# Designing a minibinder for a Roseivirga DUF1330 protein

Our target is a DUF1330 domain-containing protein from Roseivirga.

Target sequence: MHINPTPEQQQQFMKMPDLGPVFMINMLKFKTDGLAKYQAYMKAVAPLIAEVGAELVWSGQPLSILIGPTDETLWDAVLIVKYPNKMALAQLGGHPDYPGHLRTDALVDSRLIATTELSLL

Starting binder: MNFEELSKEEKADIFIRYFFRNFDANFGGAMDDESIEILKDALYDYIDDLSDEEADEYIKKFLKKQAEAN

Here is the predicted structure of the unmutated complex.
């Protein structure tokens, strides 16, 4: 069960080089009625996301695990939020209106992976 | 109650103090001193990049929201 970052994960994130835009990959597993609670979180946090210059790039409902461990359970939602830099993400967490309790109440598990653009072609 | 008499740096100090209170409340554990300084420096840089008028407006809005939350 992983919902909030540990102190060690926060420290590693802060100490990373600032490489420009950061794409945060969210994978979410909801409690019972958790989708509705997460939608409430998204409505509450949307103005703050806009304020720091971030954007919900994509959200999707997983259909199946086509490749992976046979005992792995499917995530309930996957999102990508683009932040202009890693400090914009940190600014969100210090805002007095940040509705963190709504996110915590919605989830039984999550992953949050910080990425930067990678040229493969 | 003399916010208008404060320097931009003094206003930023107040903003950053409340910012960290909120951040710690939201995420629980304390970061080490190096990470705190990195974030603090980035927040000062953000305020510095604003014009004096923009910084005033931003910090006043933040503190108003902070007072409503308390």
């Amino acid at each position: 069960m992983h919902i909030n970052p540990t102190p060690e994960q926060q420290q590693q994130f802060m100490k990373m080089p600032d490489l420009g835009p950061v794409f945060m990959i969210n994978m979410l597993k909801f409690k019972t009625d958790g989708l509705a609670k997460y939608q409430a979180y998204m409505k509450a946090v949307a103005p703050l996301i806009a304020e720091v210059g971030a954007e919900l790039v994509w959200s999707g409902q997983p259909l199946s695990i086509l490749i992976g461990p046979t005992d792995e359970t499917l995530w309930d939602a996957v999102l990508i939020v683009k932040y202009p830099n890693k400090m914009a993400l940190a600014q969100l967490g210090g805002h007095p209106d940040y509705p963190g309790h709504l996110r915590t109440d919605a989830l039984v598990d999550s992953r949050l992976i910080a990425t930067t653009e990678l040229s493969l072609l | 109650m003399n916010f208008e008499e404060l320097s931009k740096e003094e206003k930023a100090d107040i903003f950053i103090r409340y910012f960290f209170r909120n951040f710690d409340a939201n995420f629980g554990g304390a970061m080490d001193d190096e990470s705190i300084e990195i974030l603090k420096d980035a927040l000062y840089d953000y305020i510095d990049d604003l014009s004096d008028e923009e910084a005033d407006e931003y910090i006043k809005k933040f503190l108003k929201k902070q007072a409503e939350a308390n």

All structures and all shifts in binding described here come from computation, and none has been checked by experiment.

## The aromatic face of helix 1

We begin with F19M and F27L in the binder's first helix. Phe19 rests on target Gln91 and Gly94, and Phe27 on target Pro5, Gly93 and Tyr98. The calculation strongly disfavors this mutant, so the starting design remains our baseline. No reliable pose emerges. Glycines leave backbone exposed, and flat rings may cover it better than aliphatic chains do.

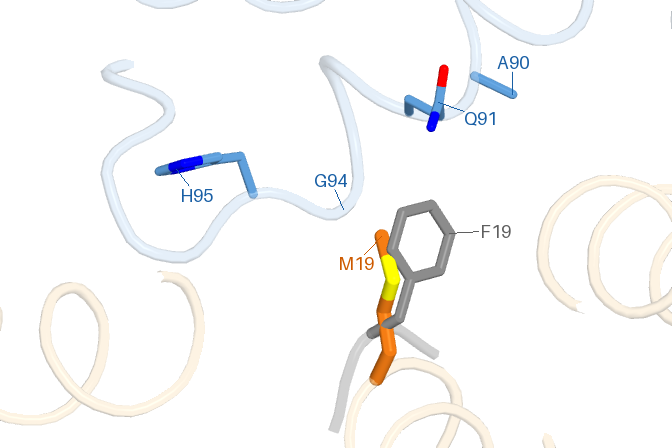
F19M laid onto the baseline's pose, with the old side chain gray, the new one orange, and target Ala90, Gln91, Gly94 and His95 blue. These views use one predicted model apiece and draw its polar contacts as dashes; the text follows the consensus of the predictions, so the two can differ.

Now take F23W with D32T. Phe23 lies over target Gly93 and Gly94, while Asp32, in the following loop, hydrogen-bonds through its backbone to target Gln11 and forms a salt bridge with Lys15. This mutant is predicted to bind more tightly and becomes the baseline. Trp23 hydrogen-bonds to target Gln10 and touches Met14, Ala90 and Gly93. Thr32 gives up the salt bridge but meets target Pro7 and bonds to Gln11. The larger indole plausibly helps by spanning two target helices, though either change could be responsible.

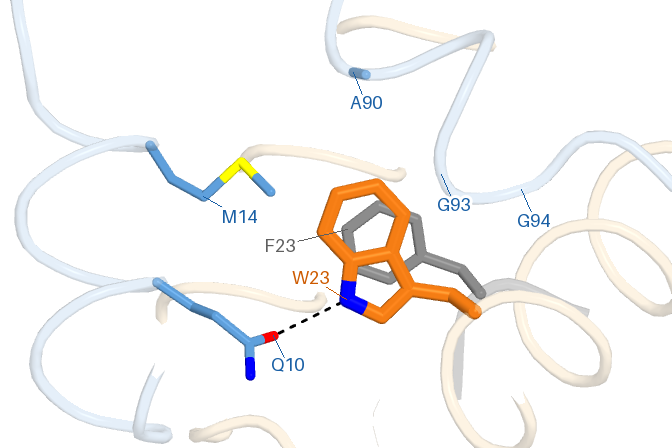
F23W beside target Gln10, Met14, Ala90, Gly93 and Gly94.

## Helix 2 and its neighbors

Next come S35T, I38R, A42H and Y46K. Ser35 hydrogen-bonds to the backbone of target Gln11, Ile38 sits against target Met14 and Lys15, Ala42 grazes target Met87, and Tyr46 bonds to target Gln91. The modelled interaction gets much weaker, and we keep the baseline. His42 gains a bond to Gln91, but Thr35 and Lys46 lose their predecessors' bonds, and Trp23 lets go of target Gln10 and Met14. Arg38 also brings positive charge close to target Lys15, which may add to the cost.

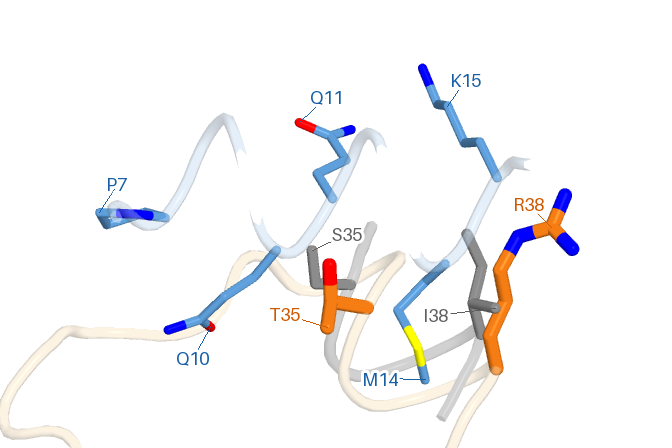
S35T and I38R near target Gln10, Gln11, Met14 and Lys15.

Consider I38V, A42P, F62E and Q66M. We know the first two sites, by target Met14, Lys15 and Met87; Phe62 and Gln66, in helix 3, both touch target Pro96. This mutant underperforms badly in silico and is dropped. It has no dependable pose. Proline at 42 could disturb the helix, and glutamate is a poor partner for a proline ring, but we cannot separate the causes.

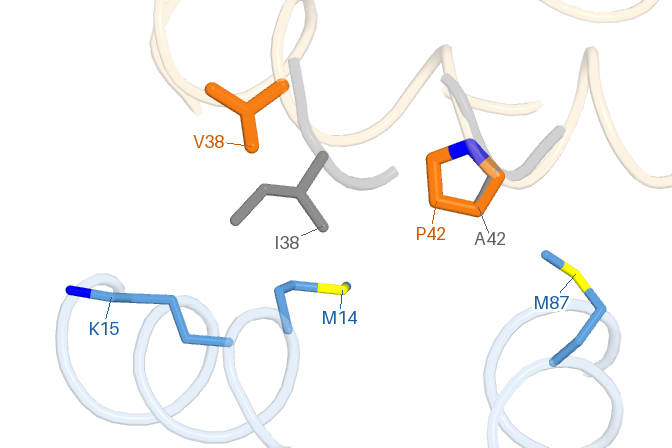
I38V and A42P laid onto the baseline's pose, with target Met14, Lys15 and Met87.

F27L returns, now with S35V. In the baseline, Phe27 contacts target Pro5 and Gly93, and Ser35 bonds to the backbone of target Gln11. Predicted binding is far weaker, so neither change stays. Leu27 holds only Pro5, and Val35, lacking a hydroxyl, leans on target Pro7 and Gln10. Like threonine, valine branches close to the backbone, which may be awkward here.

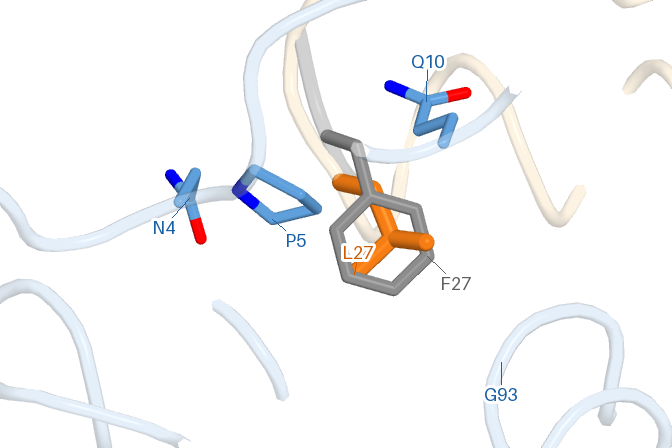
F27L with target Asn4, Pro5, Gln10 and Gly93.

What about L39V and Q66K? Leu39 meets target Met14, and Gln66 meets target Pro96. The calculation heavily disfavors the pair, and the baseline stands. The binder cannot be placed with confidence. Valine may be too short to reach the methionine, and it suits a helix less well than leucine.

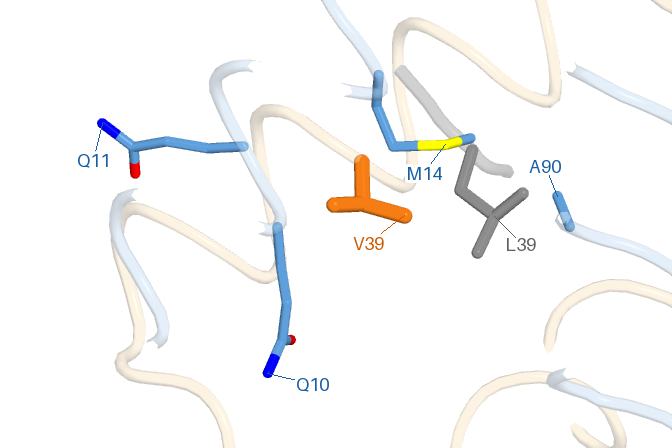
L39V near target Gln10, Gln11, Met14 and Ala90.

## Polar contacts and target Pro96

Our next mutant combines N26S and F62Q. Asn26 hydrogen-bonds to the backbone of target Gly93 and touches Tyr98, while Phe62 covers target Pro96. It is predicted to bind much more weakly and is set aside. Its pose is uncertain, so we can only suggest that serine falls short of Gly93, or that glutamine cannot replace ring-on-ring packing.

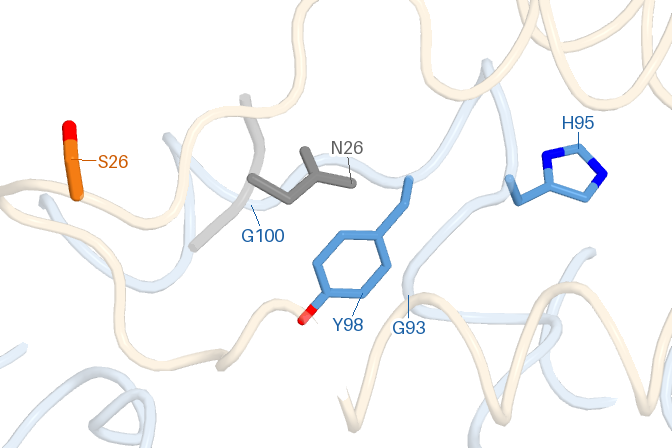
N26S laid onto the baseline's pose, with target Gly93, His95, Tyr98 and Gly100.

Then we have E34D and F62N. Glu34 hydrogen-bonds to target Gln11 and pairs with the charge of Lys15; Phe62 again starts on target Pro96. The modelled interaction weakens sharply, leaving the baseline in place. Once more no trustworthy pose appears. Aspartate keeps the charge with less reach, and asparagine, like the other polar replacements at 62, probably covers the proline poorly.

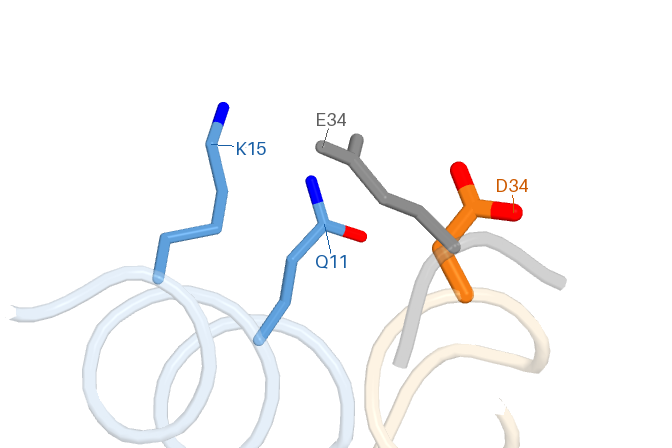
E34D laid onto the baseline's pose, with target Gln11 and Lys15.

## Around target Met14 and Met87

Now we make S7T, I38P, A42L and Y46H. The binder's Ser7 has no lasting target contact. Ile38 lies against target Met14 and Lys15, Ala42 only brushes target Met87, and Tyr46 bonds to target Gln91. This mutant outperforms the baseline in silico, and all four changes carry forward.

Thr7 stays out of the interface, while Pro38 adds target Gln11 to the old contacts. Leu42 reaches target Lys86 and Met87, and His46 also settles on Met87, although Thr32 loses Gln11. Fuller coverage of that methionine is a plausible explanation, and proline may be tolerated at 38 because it is nearer the helix's start than 42 is. No single change can claim the gain.

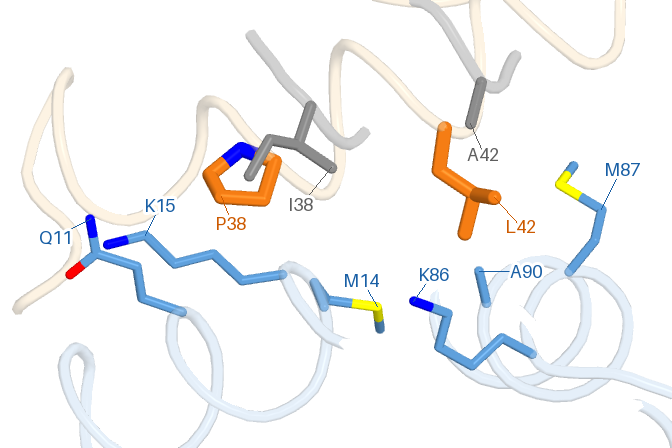
I38P and A42L with target Gln11, Met14, Lys15, Lys86 and Met87.

Take F27M with L39D. Phe27 now touches target Gly93 and Tyr98, and Leu39 still touches target Met14. The mutant is strongly disfavored by the calculation, and we discard it. It yields no convincing pose, perhaps because it removes a ring and also puts a charge against a nonpolar side chain.

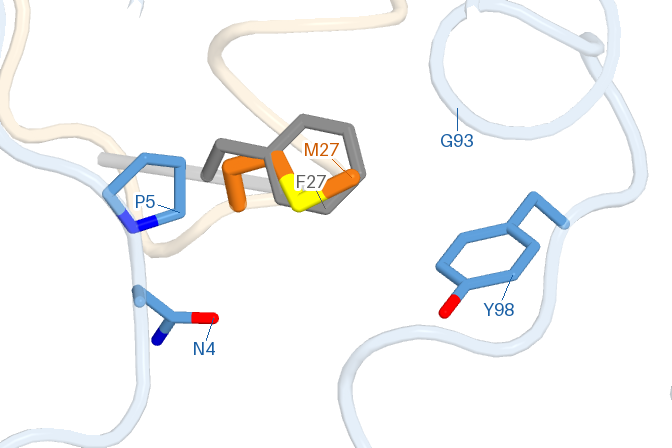
F27M near target Asn4, Pro5, Gly93 and Tyr98.

Next are L42M and A69W. Leu42 contacts target Lys86 and Met87, and Ala69 contacts target Pro96. Predicted binding is weaker, so the baseline holds. Met42 keeps both partners, but Trp69 finds no steady one, and helix 2 loses contacts with target Pro7 and Gln11. Contacts gained elsewhere apparently do not compensate.

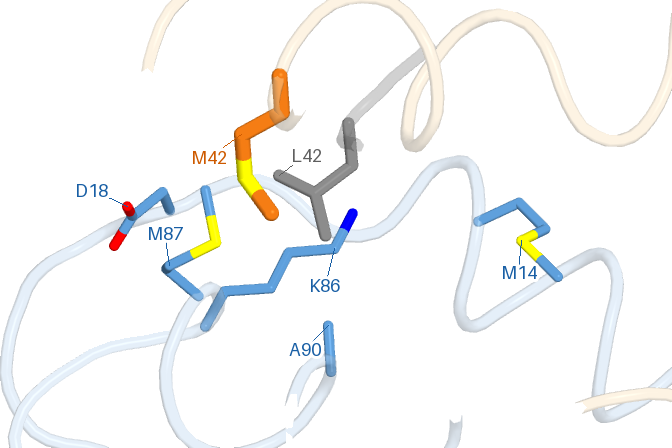
L42M with target Met14, Lys86, Met87 and Ala90.

Here are S35G and F62Y. Ser35 nestles against target Pro7 and Gln11, and Phe62 against target Pro96. The modelled interaction gets weaker, and we keep neither. Yet Tyr62 bonds to the backbone of target Gln91 and touches Gly94, His95 and Pro96, while Gly35 makes a backbone bond to Gln11. Pro38, however, loses target Gln11 and Lys15, so glycine may be loosening helix 2.

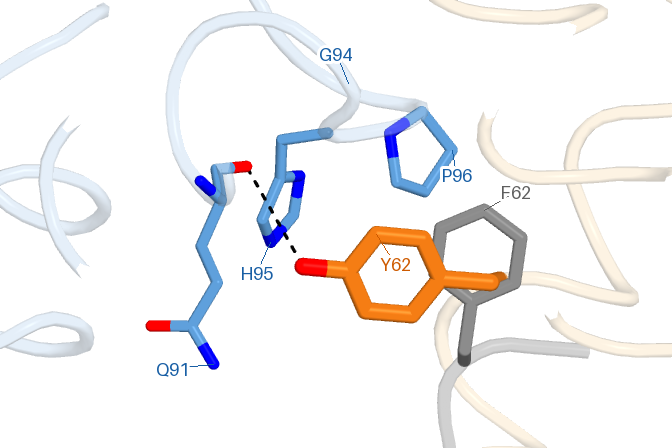
F62Y beside target Gln91, Gly94, His95 and Pro96.

## The target's N-terminal segment

We turn to W23N and E34Y. Trp23 bonds to target Gln10 and touches Met14, Ala90 and Gly93; the backbone of Glu34 bonds to target Gln11. This mutant does far worse in silico and is not retained. Asn23 only skims target Gln10, Gly93 and Gly94, and Tyr34 moves to target Glu8. Asparagine can donate a hydrogen bond, but probably cannot fill the indole's space.

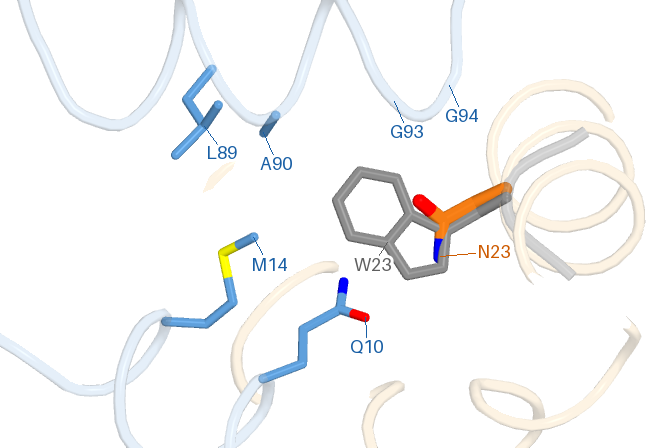
W23N with target Gln10, Met14, Ala90, Gly93 and Gly94.

Now try F27Y and I36M. Phe27 rests on target Gly93 and Tyr98, and Ile36 hardly reaches target Gln10. The pair is predicted to bind more weakly, so we stay with the baseline. Tyr27 keeps Gly93, trades Tyr98 for target Pro5 and makes a backbone bond to target Asn4, while Met36 remains marginal. These contacts do not clearly explain the decline.

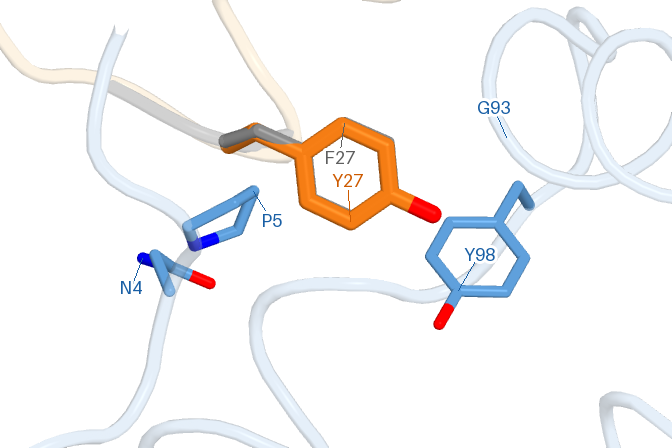
F27Y near target Asn4, Pro5, Gly93 and Tyr98.

E34D comes back, together with L39F. Glu34 has its backbone bond to target Gln11, and Leu39 its contact with target Met14. The calculation disfavors this mutant by a wide margin, and the baseline is unchanged. Phe39 touches target Met14 and Ala90, but Asp34 has no steady partner and Ser35 leaves target Pro7. The bulkier ring may displace helix 2.

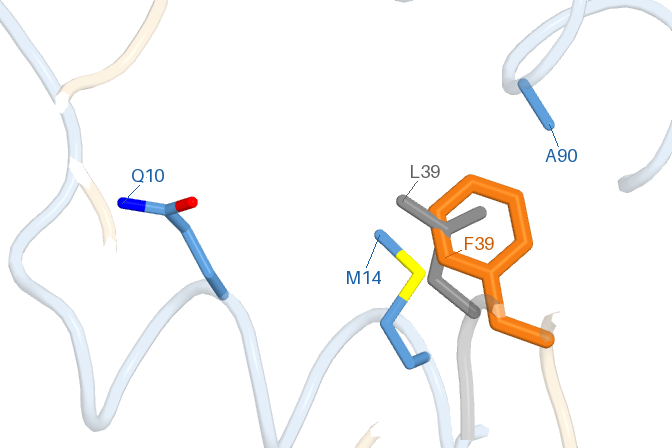
L39F with target Gln10, Met14 and Ala90.

Consider S35A and A69K. Ser35 touches target Pro7 and Gln11, and Ala69 touches target Pro96. The mutant underperforms in silico and is left behind. Lys69 reaches target Pro96 and Asp97, but Ala35 keeps only Gln11, which Glu34 and Pro38 both lose. Serine's small, polar side chain may help seat this stretch of helix.

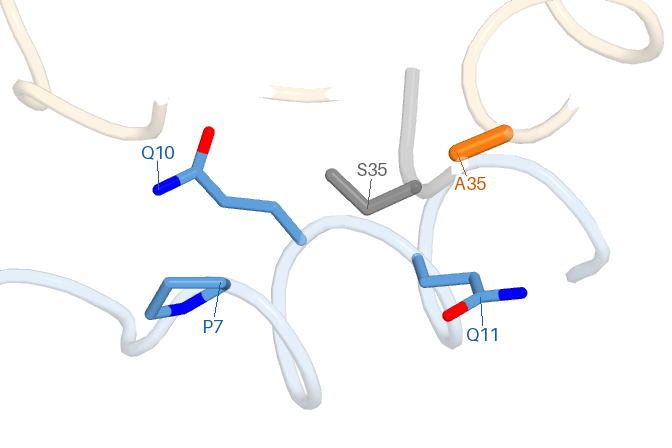
S35A beside target Pro7, Gln10 and Gln11.

## Beside target Met87 and Gln91

Now come H46F and Y58F. His46 lies on target Met87, and Tyr58 hydrogen-bonds to target Gln91. Predicted binding is essentially unchanged, and we retain the baseline. Phe46 still meets Met87, and Phe58 touches Gln91 without the bond. Both changes may be neutral, or their effects may cancel.

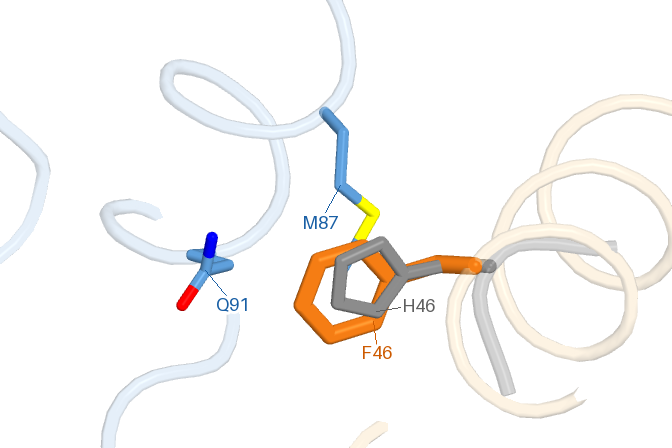
H46F, from the mutant with Y58F, near target Met87 and Gln91.

We pair H46F with G29N. His46 again starts on target Met87, while Gly29, in the loop, has no regular target contact. The calculation favors this mutant, which becomes the baseline. Phe46 stays on Met87, and Asn29 hydrogen-bonds to the backbone of target Pro5. That added bond may help, as may a more hydrophobic partner for methionine; neither change is tested alone.

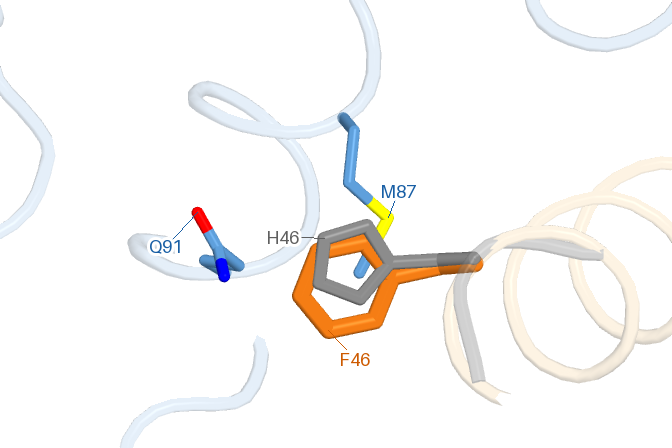
H46F, from the mutant with G29N, near target Met87 and Gln91.

## What this target wants

That mutant is our best design overall. It carries S7T, F23W, G29N, D32T, I38P, A42L and Y46F, has a confidently modelled interface, and is predicted to bind far more tightly than the starting design.

Final binder: MNFEELTKEEKADIFIRYFFRNWDANFGNAMTDESIEPLKDLLYDFIDDLSDEEADEYIKKFLKKQAEAN

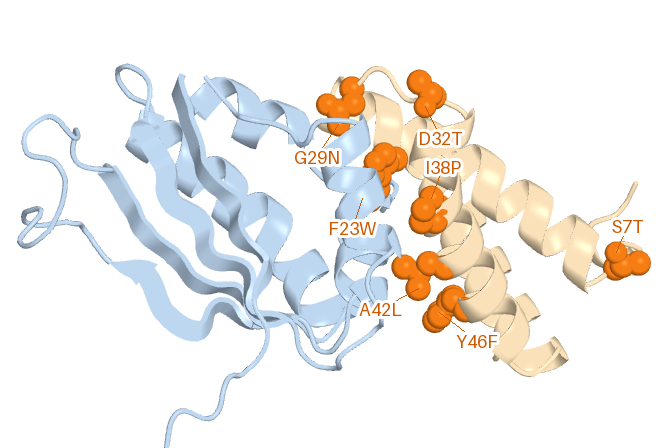
The final complex, with the target pale blue, the binder pale orange, and side chains that differ from the start as orange spheres.

Because changes always come in groups, preferences at single positions are inferences. On binder helix 1, the predictions favor broad rings over target Gly93 and Gly94: Phe19, Phe27 and a tryptophan at 23 that also reaches target Gln10 and Met14. Nearby, they favor amides that bond to target backbone, with Asn26 meeting Gly93 and Asn29 meeting Pro5.

On helix 2, the favored designs keep Glu34 and Ser35 beside target Gln11. They then offer nonpolar side chains to the target's methionines: Pro38 and Leu39 for Met14, and Leu42, Leu43 and Phe46 for Met87. On helix 3, they cover target Pro96 with Phe62, supported by Lys65, Gln66 and Ala69. Lys65 also pairs with target Glu51, and Tyr58 bonds to target Gln91.

The predictions argue against giving up the rings at 23, 27 and 62, branching at 35, shortening Glu34, and making 39 smaller, bulkier or charged. They favor extending coverage while preserving the existing fit, since several mutants gain contacts and still lose predicted affinity.